# Substitutions in a nanobody designed against a Flavobacteriaceae ester cyclase

The target is an ester cyclase from Flavobacteriaceae.

Target sequence: MKQLQNKEIIKEMYDVILNRKEKDKANKYIDNEYLPKFNDVNKTLFESFPDILFEIEKIYSDNDNIVTFYNWAGTHTSDYRNIAATGKNIKVKGVSVYVLEDGKVINSKAMPDKLMFFQQLGLIPEDLLEKMMKSQ

Starting nanobody, numbered sequentially along the chain: QVQLQESGGGLVQAGGSLRLSCAASGSISRFYSSGWYRQAPGKEREFVAAILSDGSTIYADSVKGRFTISRDNAKNTVYLQMNSLKPEDTAVYYCAVRGRRPSLPEYWGQGTQVTVSS

Structure prediction before any mutation:
């Protein structure tokens, strides 16, 4: 029962917070002490890809831990750190782990496919490994 | 299946204006994003502008202040008002839409030529 509730909490957080961007509802899903870090980690991504959308492909529960396999897509329309806006449409896969306590996220770690991200922005050749192997 | 048809392109002098239209064969209100891209000869397609389902707009830096995107859901049409046109705006302009799932643009129009003479 707790595992089912935690999965639904994470699914709703993806919809309400990540996709609909209803930031004023964040404390329903995210612990108040963790919320500033959660916002800080995601700020750059949402500013650089203002049309970003997420979708959970698979979701797993192990007691208080929830693991999501997700996609997101967006358009790179504003600078991302030191990378000037490329205007490219990208779709990126990733995995995130969430730790919940009393039905709220108290910690998380996102592991996006960074190679895919930079390749789709045109910053890393898609055939990088092939080119490196041919350098002999 | 949604078909998109652009119109309103043509030849215009620098400093002039054009209004592009993108008519959809189905409802555009079900899409998360509707927008415009352009491709000049020998260059990659680049983003121009988009309007999101909540009405917010996004512009490439190169067109901010000169181009305005709008949408009429009742007519299933997206518009691009292009003012203060420059020769570097010369390109084929494409309309594109993206659904509410994370995806690359799903449907593209055939394109309309915009040529800006110096």
């Amino acid at each position: 029962m707790k595992q089912l509730q935690n999965k639904e909490i994470i699914k709703e957080m993806y919809d309400v917070i990540l996709n609909r961007k209803e930031k004023d509802k964040a404390n329903k899903y995210i612990d108040n002490e963790y919320l500033p870090k959660f916002n800080d980690v995601n700020k750059t991504l949402f500013e650089s890809f203002p049309d970003i959308l997420f979708e959970i492909e698979k979701i797993y529960s192990d007691n208080d831990n929830i693991v999501t396999f997700y996609n997101w897509a967006g358009t790179h329309t504003s600078d991302y750190r030191n990378i000037a806006a490329t205007g490219k449409n990208i779709k990126v896969k990733g995995v995130s782990v969430y730790v919940l306590e009393d039905g709220k996220v108290i910690n998380s770690k996102a592991m996006p496919d960074k190679l895919m991200f930079f390749q789709q922005l045109g910053l890393i050749p898609e055939d990088l490994l092939e080119k490196m192997m041919k350098s002999q | 299946q949604v078909q998109l048809q652009e119109s309103g392109g043509g030849l215009v002098q620098a400093g002039g204006s054009l209004r592009l239209s993108c008519a959809a064969s189905g409802s555009i209100s079900r899409f998360y994003s509707s927008g415009w891209y352009r491709q000049a000869p020998g260059k990659e397609r680049e983003f121009v502008a988009a309007i999101l389902s909540d009405g917010s707009t996004i512009y490439a830096d190169s067109v901010k202040g000169r181009f305005t995107i709008s949408r009429d859901n009742a007519k299933n049409t997206v518009y691009l008002q292009m003012n203060s046109l420059k020769p570097e705006d010369t390109a084929v302009y494409y309309c594109a839409v993206r659904g509410r799932r994370p995806s690359l643009p799903e449907y593209w129009g055939q394109g309309t030529q915009v040529t800006v003479s110096s």

All structures, and all gains or losses in binding, are computed rather than measured.

## 1. Ser33→Gln

Ser33→Gln, in CDR1, comes out behind the starting design in the prediction. Serine makes no lasting contact, whereas glutamine reaches target Leu53. The nanobody shifts, however, separating its Tyr32 from target Asp51 and breaking framework links to target Asn89 and Lys88. The longer side chain may not fit the original orientation.

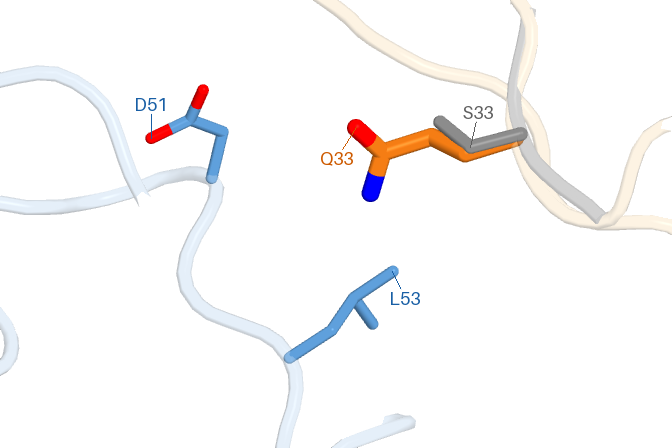
Ser33→Gln near target Asp51 and Leu53, with the earlier binder overlaid on the new pose (old side chain gray, new orange, target blue). Each close-up shows one of several predicted models, with close polar atoms joined by dashes; the discussion ignores those that don't recur across predictions.

## 2. Arg30→Ser/Glu106→Asp

The calculation favors Arg30→Ser/Glu106→Asp, in CDR1 and CDR3, and this variant becomes the parent. Neither residue at position 30 engages the target, and Asp106 only grazes target Lys91. Elsewhere, binder Tyr37, Phe47 and Ser103 gain hydrogen bonds to target Thr75, Gly87 and Glu55, respectively, while binder Leu104 leaves target Asn89. The benefit appears indirect and cannot be assigned to either substitution.

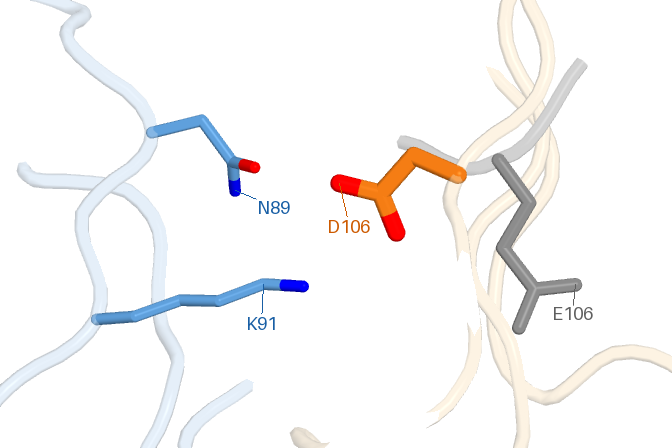
Glu106→Asp with target Asn89 and Lys91.

## 3. Ile58→Val/Pro102→Ile

Ile58→Val/Pro102→Ile is predicted to be severely damaging. In the parent, CDR2 Ile58 rests against target Pro50, Asp51 and Thr77. CDR3 Pro102 covers the target strand segments Leu53–Glu55 and Asn71–Ala73, and its backbone hydrogen-bonds to target Lys91. The variant cannot be placed reliably. Losing the proline ring may loosen the loop, although the shorter valine could also contribute.

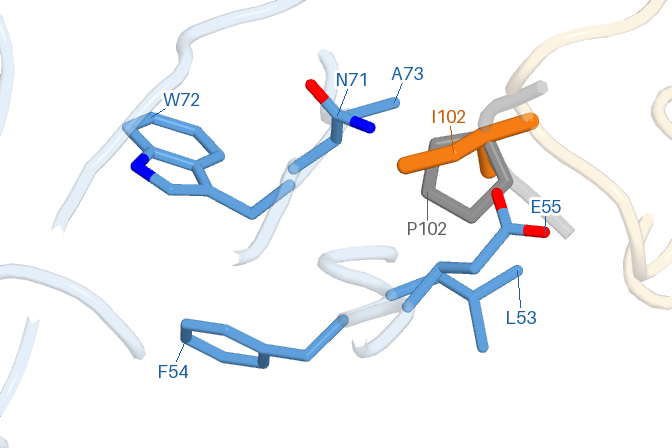
Pro102→Ile with target Leu53–Glu55 and Asn71–Ala73.

## 4. Phe31→Tyr

With Phe31→Tyr in CDR1, the nanobody is expected to be a weaker binder. Neither ring touches the target consistently. The hydrogen bonds acquired in step 2 disappear, while binder Leu104 and Pro105 settle against target Asn89. Local contacts do not explain this response to an added hydroxyl.

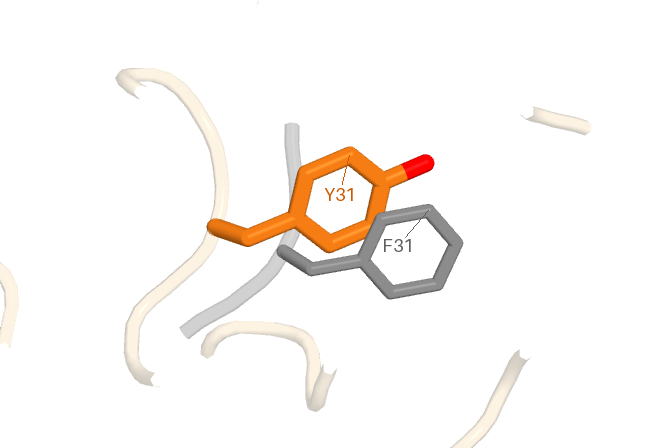
Phe31→Tyr, with no target residue near enough to show.

## 5. Ser33→Gln

Ser33→Gln, now made in the step 2 parent, is strongly disfavored by the calculation. Serine again has no stable contact, and the variant adopts no dependable binding mode. Together with step 1, this suggests that there is little room for glutamine here.

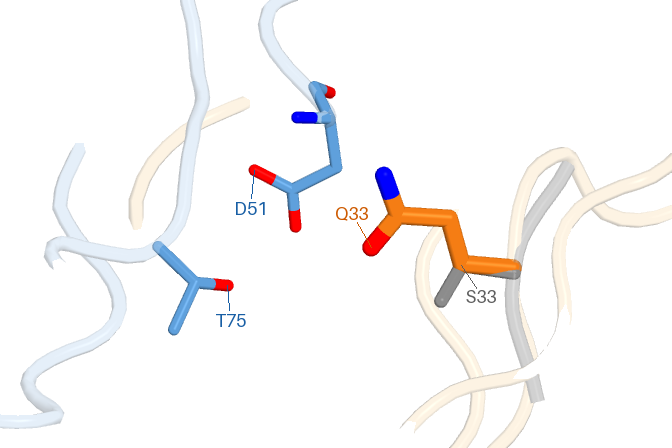
Ser33→Gln superimposed on the parent's pose, with target Asp51 and Thr75.

## 6. Ser34→Gly/Asp106→Glu

Ser34→Gly/Asp106→Glu falls far behind the parent in the prediction. CDR1 position 34 stays out of contact, and Glu106 brushes target Asn89 as well as Lys91. The hydrogen bonds to target Thr75 and Gly87 are lost, as is the packing of binder Ile58 against target Asp51. Glycine may add unhelpful flexibility, but its effect is not isolated.

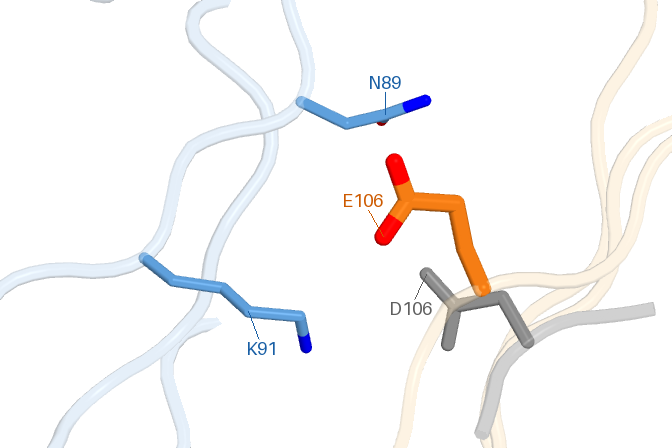
Asp106→Glu with target Asn89 and Lys91.

## 7. Arg98→Asp/Arg101→Ser

The CDR3 pair Arg98→Asp/Arg101→Ser is predicted to impair binding greatly. The parent's Arg98 forms a salt bridge with target Asp51 and hydrogen-bonds to its backbone, while Arg101 pairs with target Glu55. No credible complex emerges for the variant, plausibly because both positive charges are removed and a carboxylate is introduced opposite an acidic surface.

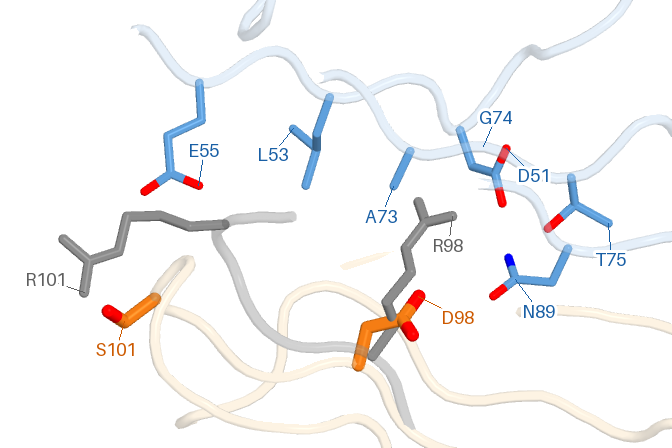
Arg98→Asp/Arg101→Ser overlaid on the parent's pose, with target residues including Asp51, Leu53 and Glu55.

## 8. Arg100→Tyr/Asp106→Glu

The calculation disfavors Arg100→Tyr/Asp106→Glu, both in CDR3. Tyrosine, like arginine, only skims target Leu53, and position 106 loses its marginal contact with target Lys91. Binder Leu104 regains target Asn89, but packing against target Glu55 diminishes and the hydrogen bonds to target Thr75 and Gly87 break. Either substitution could be responsible.

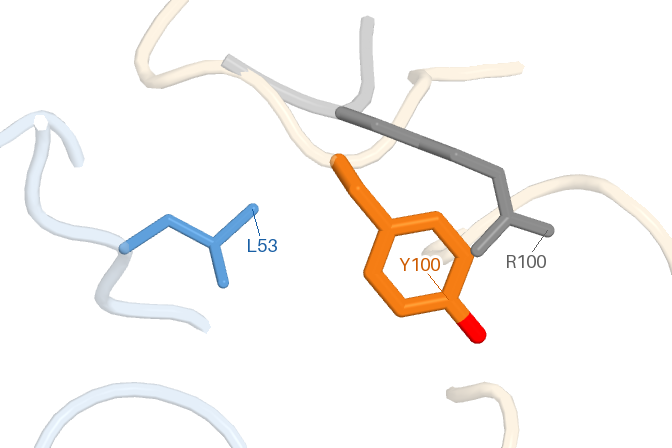
Arg100→Tyr with target Leu53.

## 9. Pro102→Tyr/Asp106→Asn

Pro102→Tyr/Asp106→Asn is expected to give a much weaker binder. Its position on the target is uncertain, so new contacts cannot be assessed. Because binder Pro102 spans two target strands and Asp106 is peripheral, exchanging the compact proline for a bulky aromatic is the likelier cause.

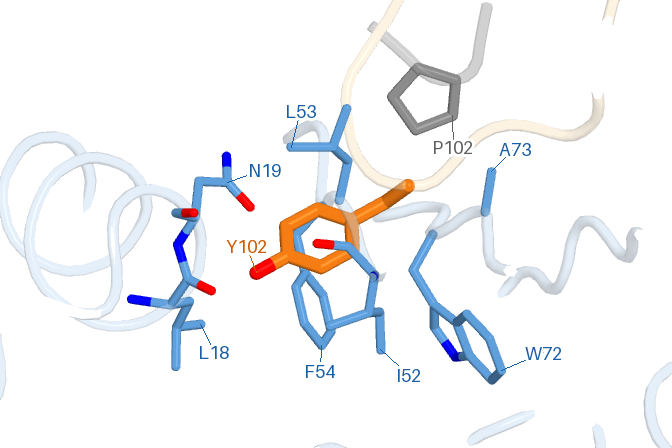
Pro102→Tyr superimposed on the parent's pose, with target residues including Leu53, Phe54, Trp72 and Ala73.

## 10. Tyr32→Arg/Ile58→Met

A large loss of binding is predicted for Tyr32→Arg/Ile58→Met. Both original residues lie against the target loop at Asp51, with binder Tyr32 also meeting target Leu53. The variant has no well-defined placement. Long, flexible side chains may reproduce this packing poorly, though their separate effects are unknown.

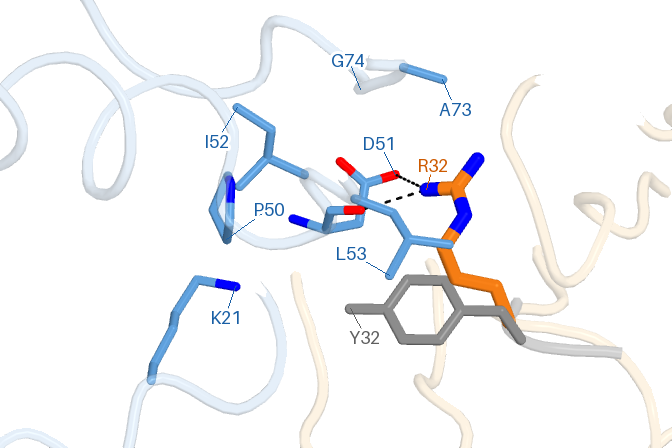
Tyr32→Arg with target residues including Lys21, Asp51 and Leu53.

## 11. Arg98→Tyr/Pro102→Val

Arg98→Tyr/Pro102→Val comes out far behind in the prediction. The nanobody docks differently, and these CDR3 positions give up target Asp51 and the adjoining strands. Tyr98 instead meets target Pro36 and Lys37, with a backbone hydrogen bond to the latter, which Val102 scarcely reaches. One or both original residues probably help to anchor the parent's orientation.

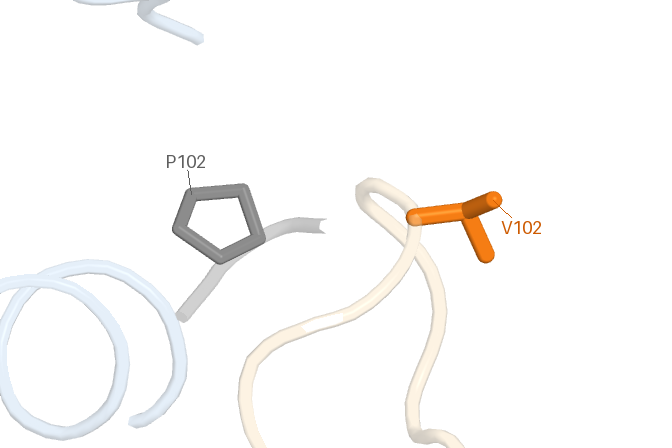
Pro102→Val, with the earlier binder overlaid on the new pose and no target residue near enough to show.

## 12. Arg100→Trp

Arg100→Trp is predicted to be advantageous and is carried into a new parent. Where arginine hardly reaches target Leu53, tryptophan lies against both it and Arg20 of a target helix. The broad indole may bridge a gap that tyrosine does not in step 8, and removing a positive charge near target Arg20 may help.

Binder Leu104 also returns to target Asn89. The gain comes despite lost polar links to target Thr75, Gly87 and Lys88, and despite binder Asp61 approaching the like-charged target Asp79.

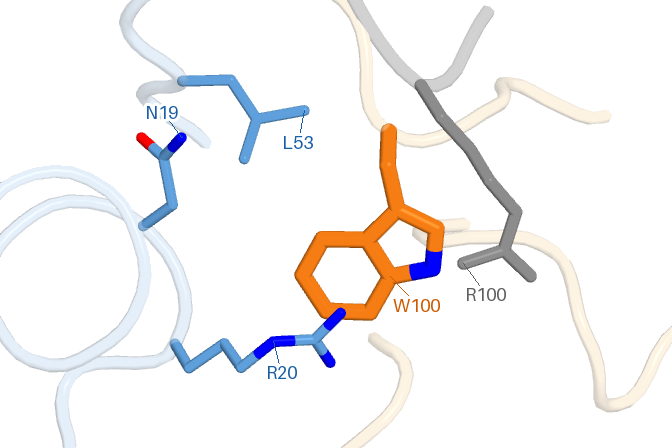
Arg100→Trp with target Asn19, Arg20 and Leu53.

## 13. Leu52→Phe/Ser103→Thr

Leu52→Phe/Ser103→Thr, in CDR2 and CDR3, is heavily disfavored by the calculation. Binder position 52 still meets target Asp51, and position 103 still grazes target Ala73. However, binder Ile58 parts from target Asp51, and binder Pro102 loses its hydrogen bond to target Lys91. Extra bulk at either site may displace these neighbors.

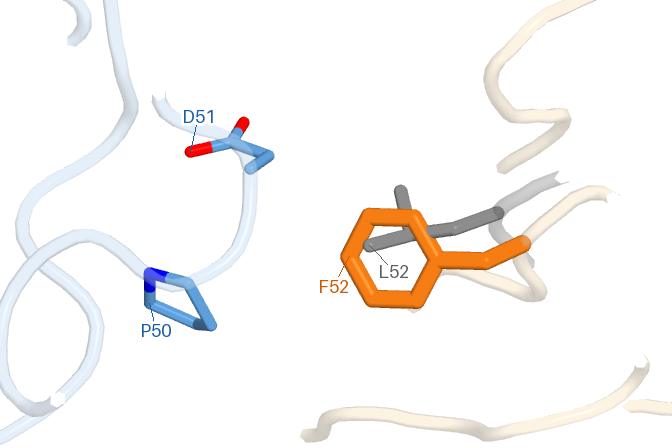
Leu52→Phe with target Pro50 and Asp51.

## 14. Tyr32→His/Arg101→Lys

Tyr32→His/Arg101→Lys is predicted to improve binding, and both substitutions are retained. Histidine preserves the packing against target Asp51 and Leu53, though not tyrosine's hydrogen bond to target Lys21. Lysine only brushes target Leu53 and Glu55, and the salt bridges to target Glu55 and Asp51 both lapse.

Meanwhile, binder Leu52, Ile58 and Trp100 gain contact with target Pro50, Thr77 and Asn19, respectively. Broader packing may outweigh the lost charge pairs, but neither substitution can be credited alone.

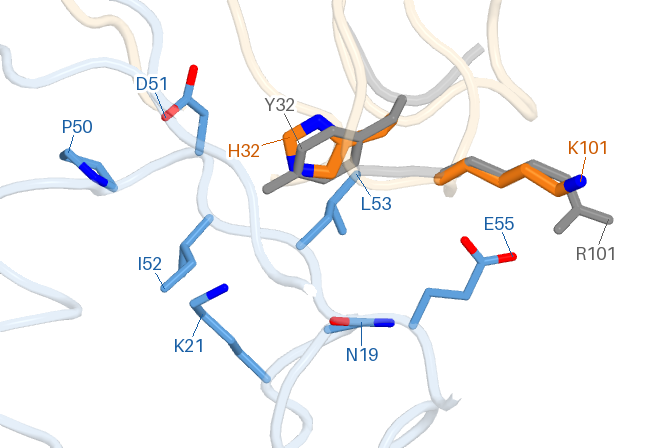
Tyr32→His/Arg101→Lys with target residues including Lys21, Asp51, Leu53 and Glu55.

## 15. Ile58→Trp

The Ile58→Trp variant is expected to bind more weakly than the parent. Tryptophan keeps isoleucine's contacts with target Pro50 and Thr77, but not Asp51. Binder Arg98 loses its hold on the target Asp51 backbone and Leu53, and binder Lys64 its hydrogen bond to target Thr77. New contacts with target Gly87 and Glu55 apparently do not compensate; the indole may be too large beside this loop.

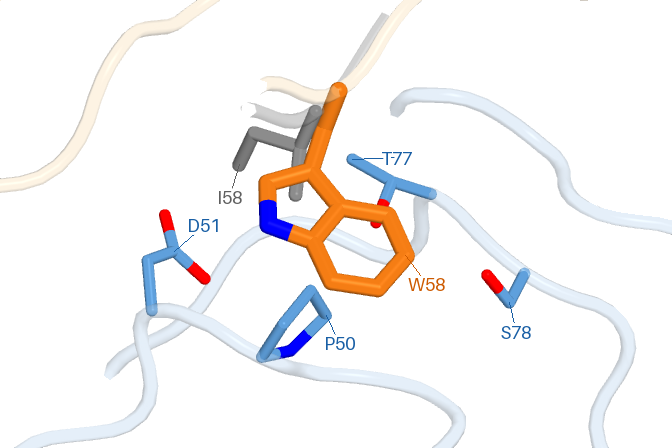
Ile58→Trp with target Pro50, Asp51, Thr77 and Ser78.

## Resulting design and target preferences

The best design is that of step 14, Arg30→Ser/Tyr32→His/Arg100→Trp/Arg101→Lys/Glu106→Asp. It comes out far ahead of the start in the prediction, with a confidently modelled interface.

Final sequence: QVQLQESGGGLVQAGGSLRLSCAASGSISSFHSSGWYRQAPGKEREFVAAILSDGSTIYADSVKGRFTISRDNAKNTVYLQMNSLKPEDTAVYYCAVRGWKPSLPDYWGQGTQVTVSS

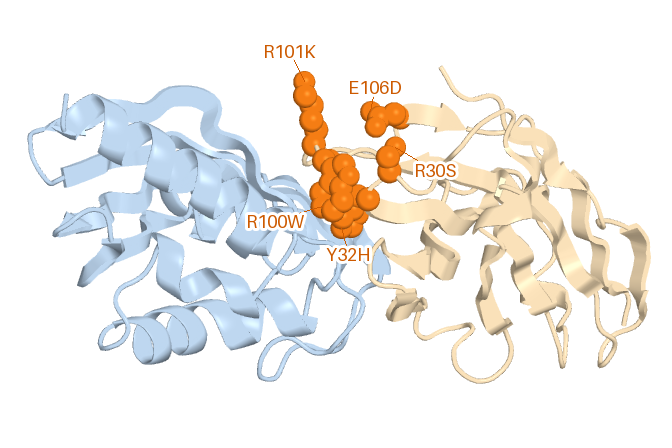
The final complex, with the target pale blue, the binder pale orange and side chains that differ from the start as orange spheres.

The predictions favor a CDR3 with compact proline at 102 over the target strands, a broad aromatic tryptophan at 100 against target Asn19, Arg20 and Leu53, and arginine at 98 hydrogen-bonding to the target backbone at Asp51 and Ala73. Every replacement of binder Arg98 or Pro102 accompanies a large predicted loss, although each is tested only with a second substitution.

Around target Pro50 and Asp51, they favor a ring at binder position 32 and medium-sized aliphatic side chains at 52 and 58. The framework completes the interface: Tyr37 and Lys64 hydrogen-bond to target Asn89 and Thr77, respectively, and aromatic Phe47 covers target Thr75 and Thr77.

The calculations argue against glutamine at binder position 33, tyrosine at 31 and tryptophan at 58, and against enlarging 52 and 103 together. Individual salt bridges appear dispensable when packing improves, whereas each predicted complex in which position 58 loses contact with target Asp51 fares worse than its parent.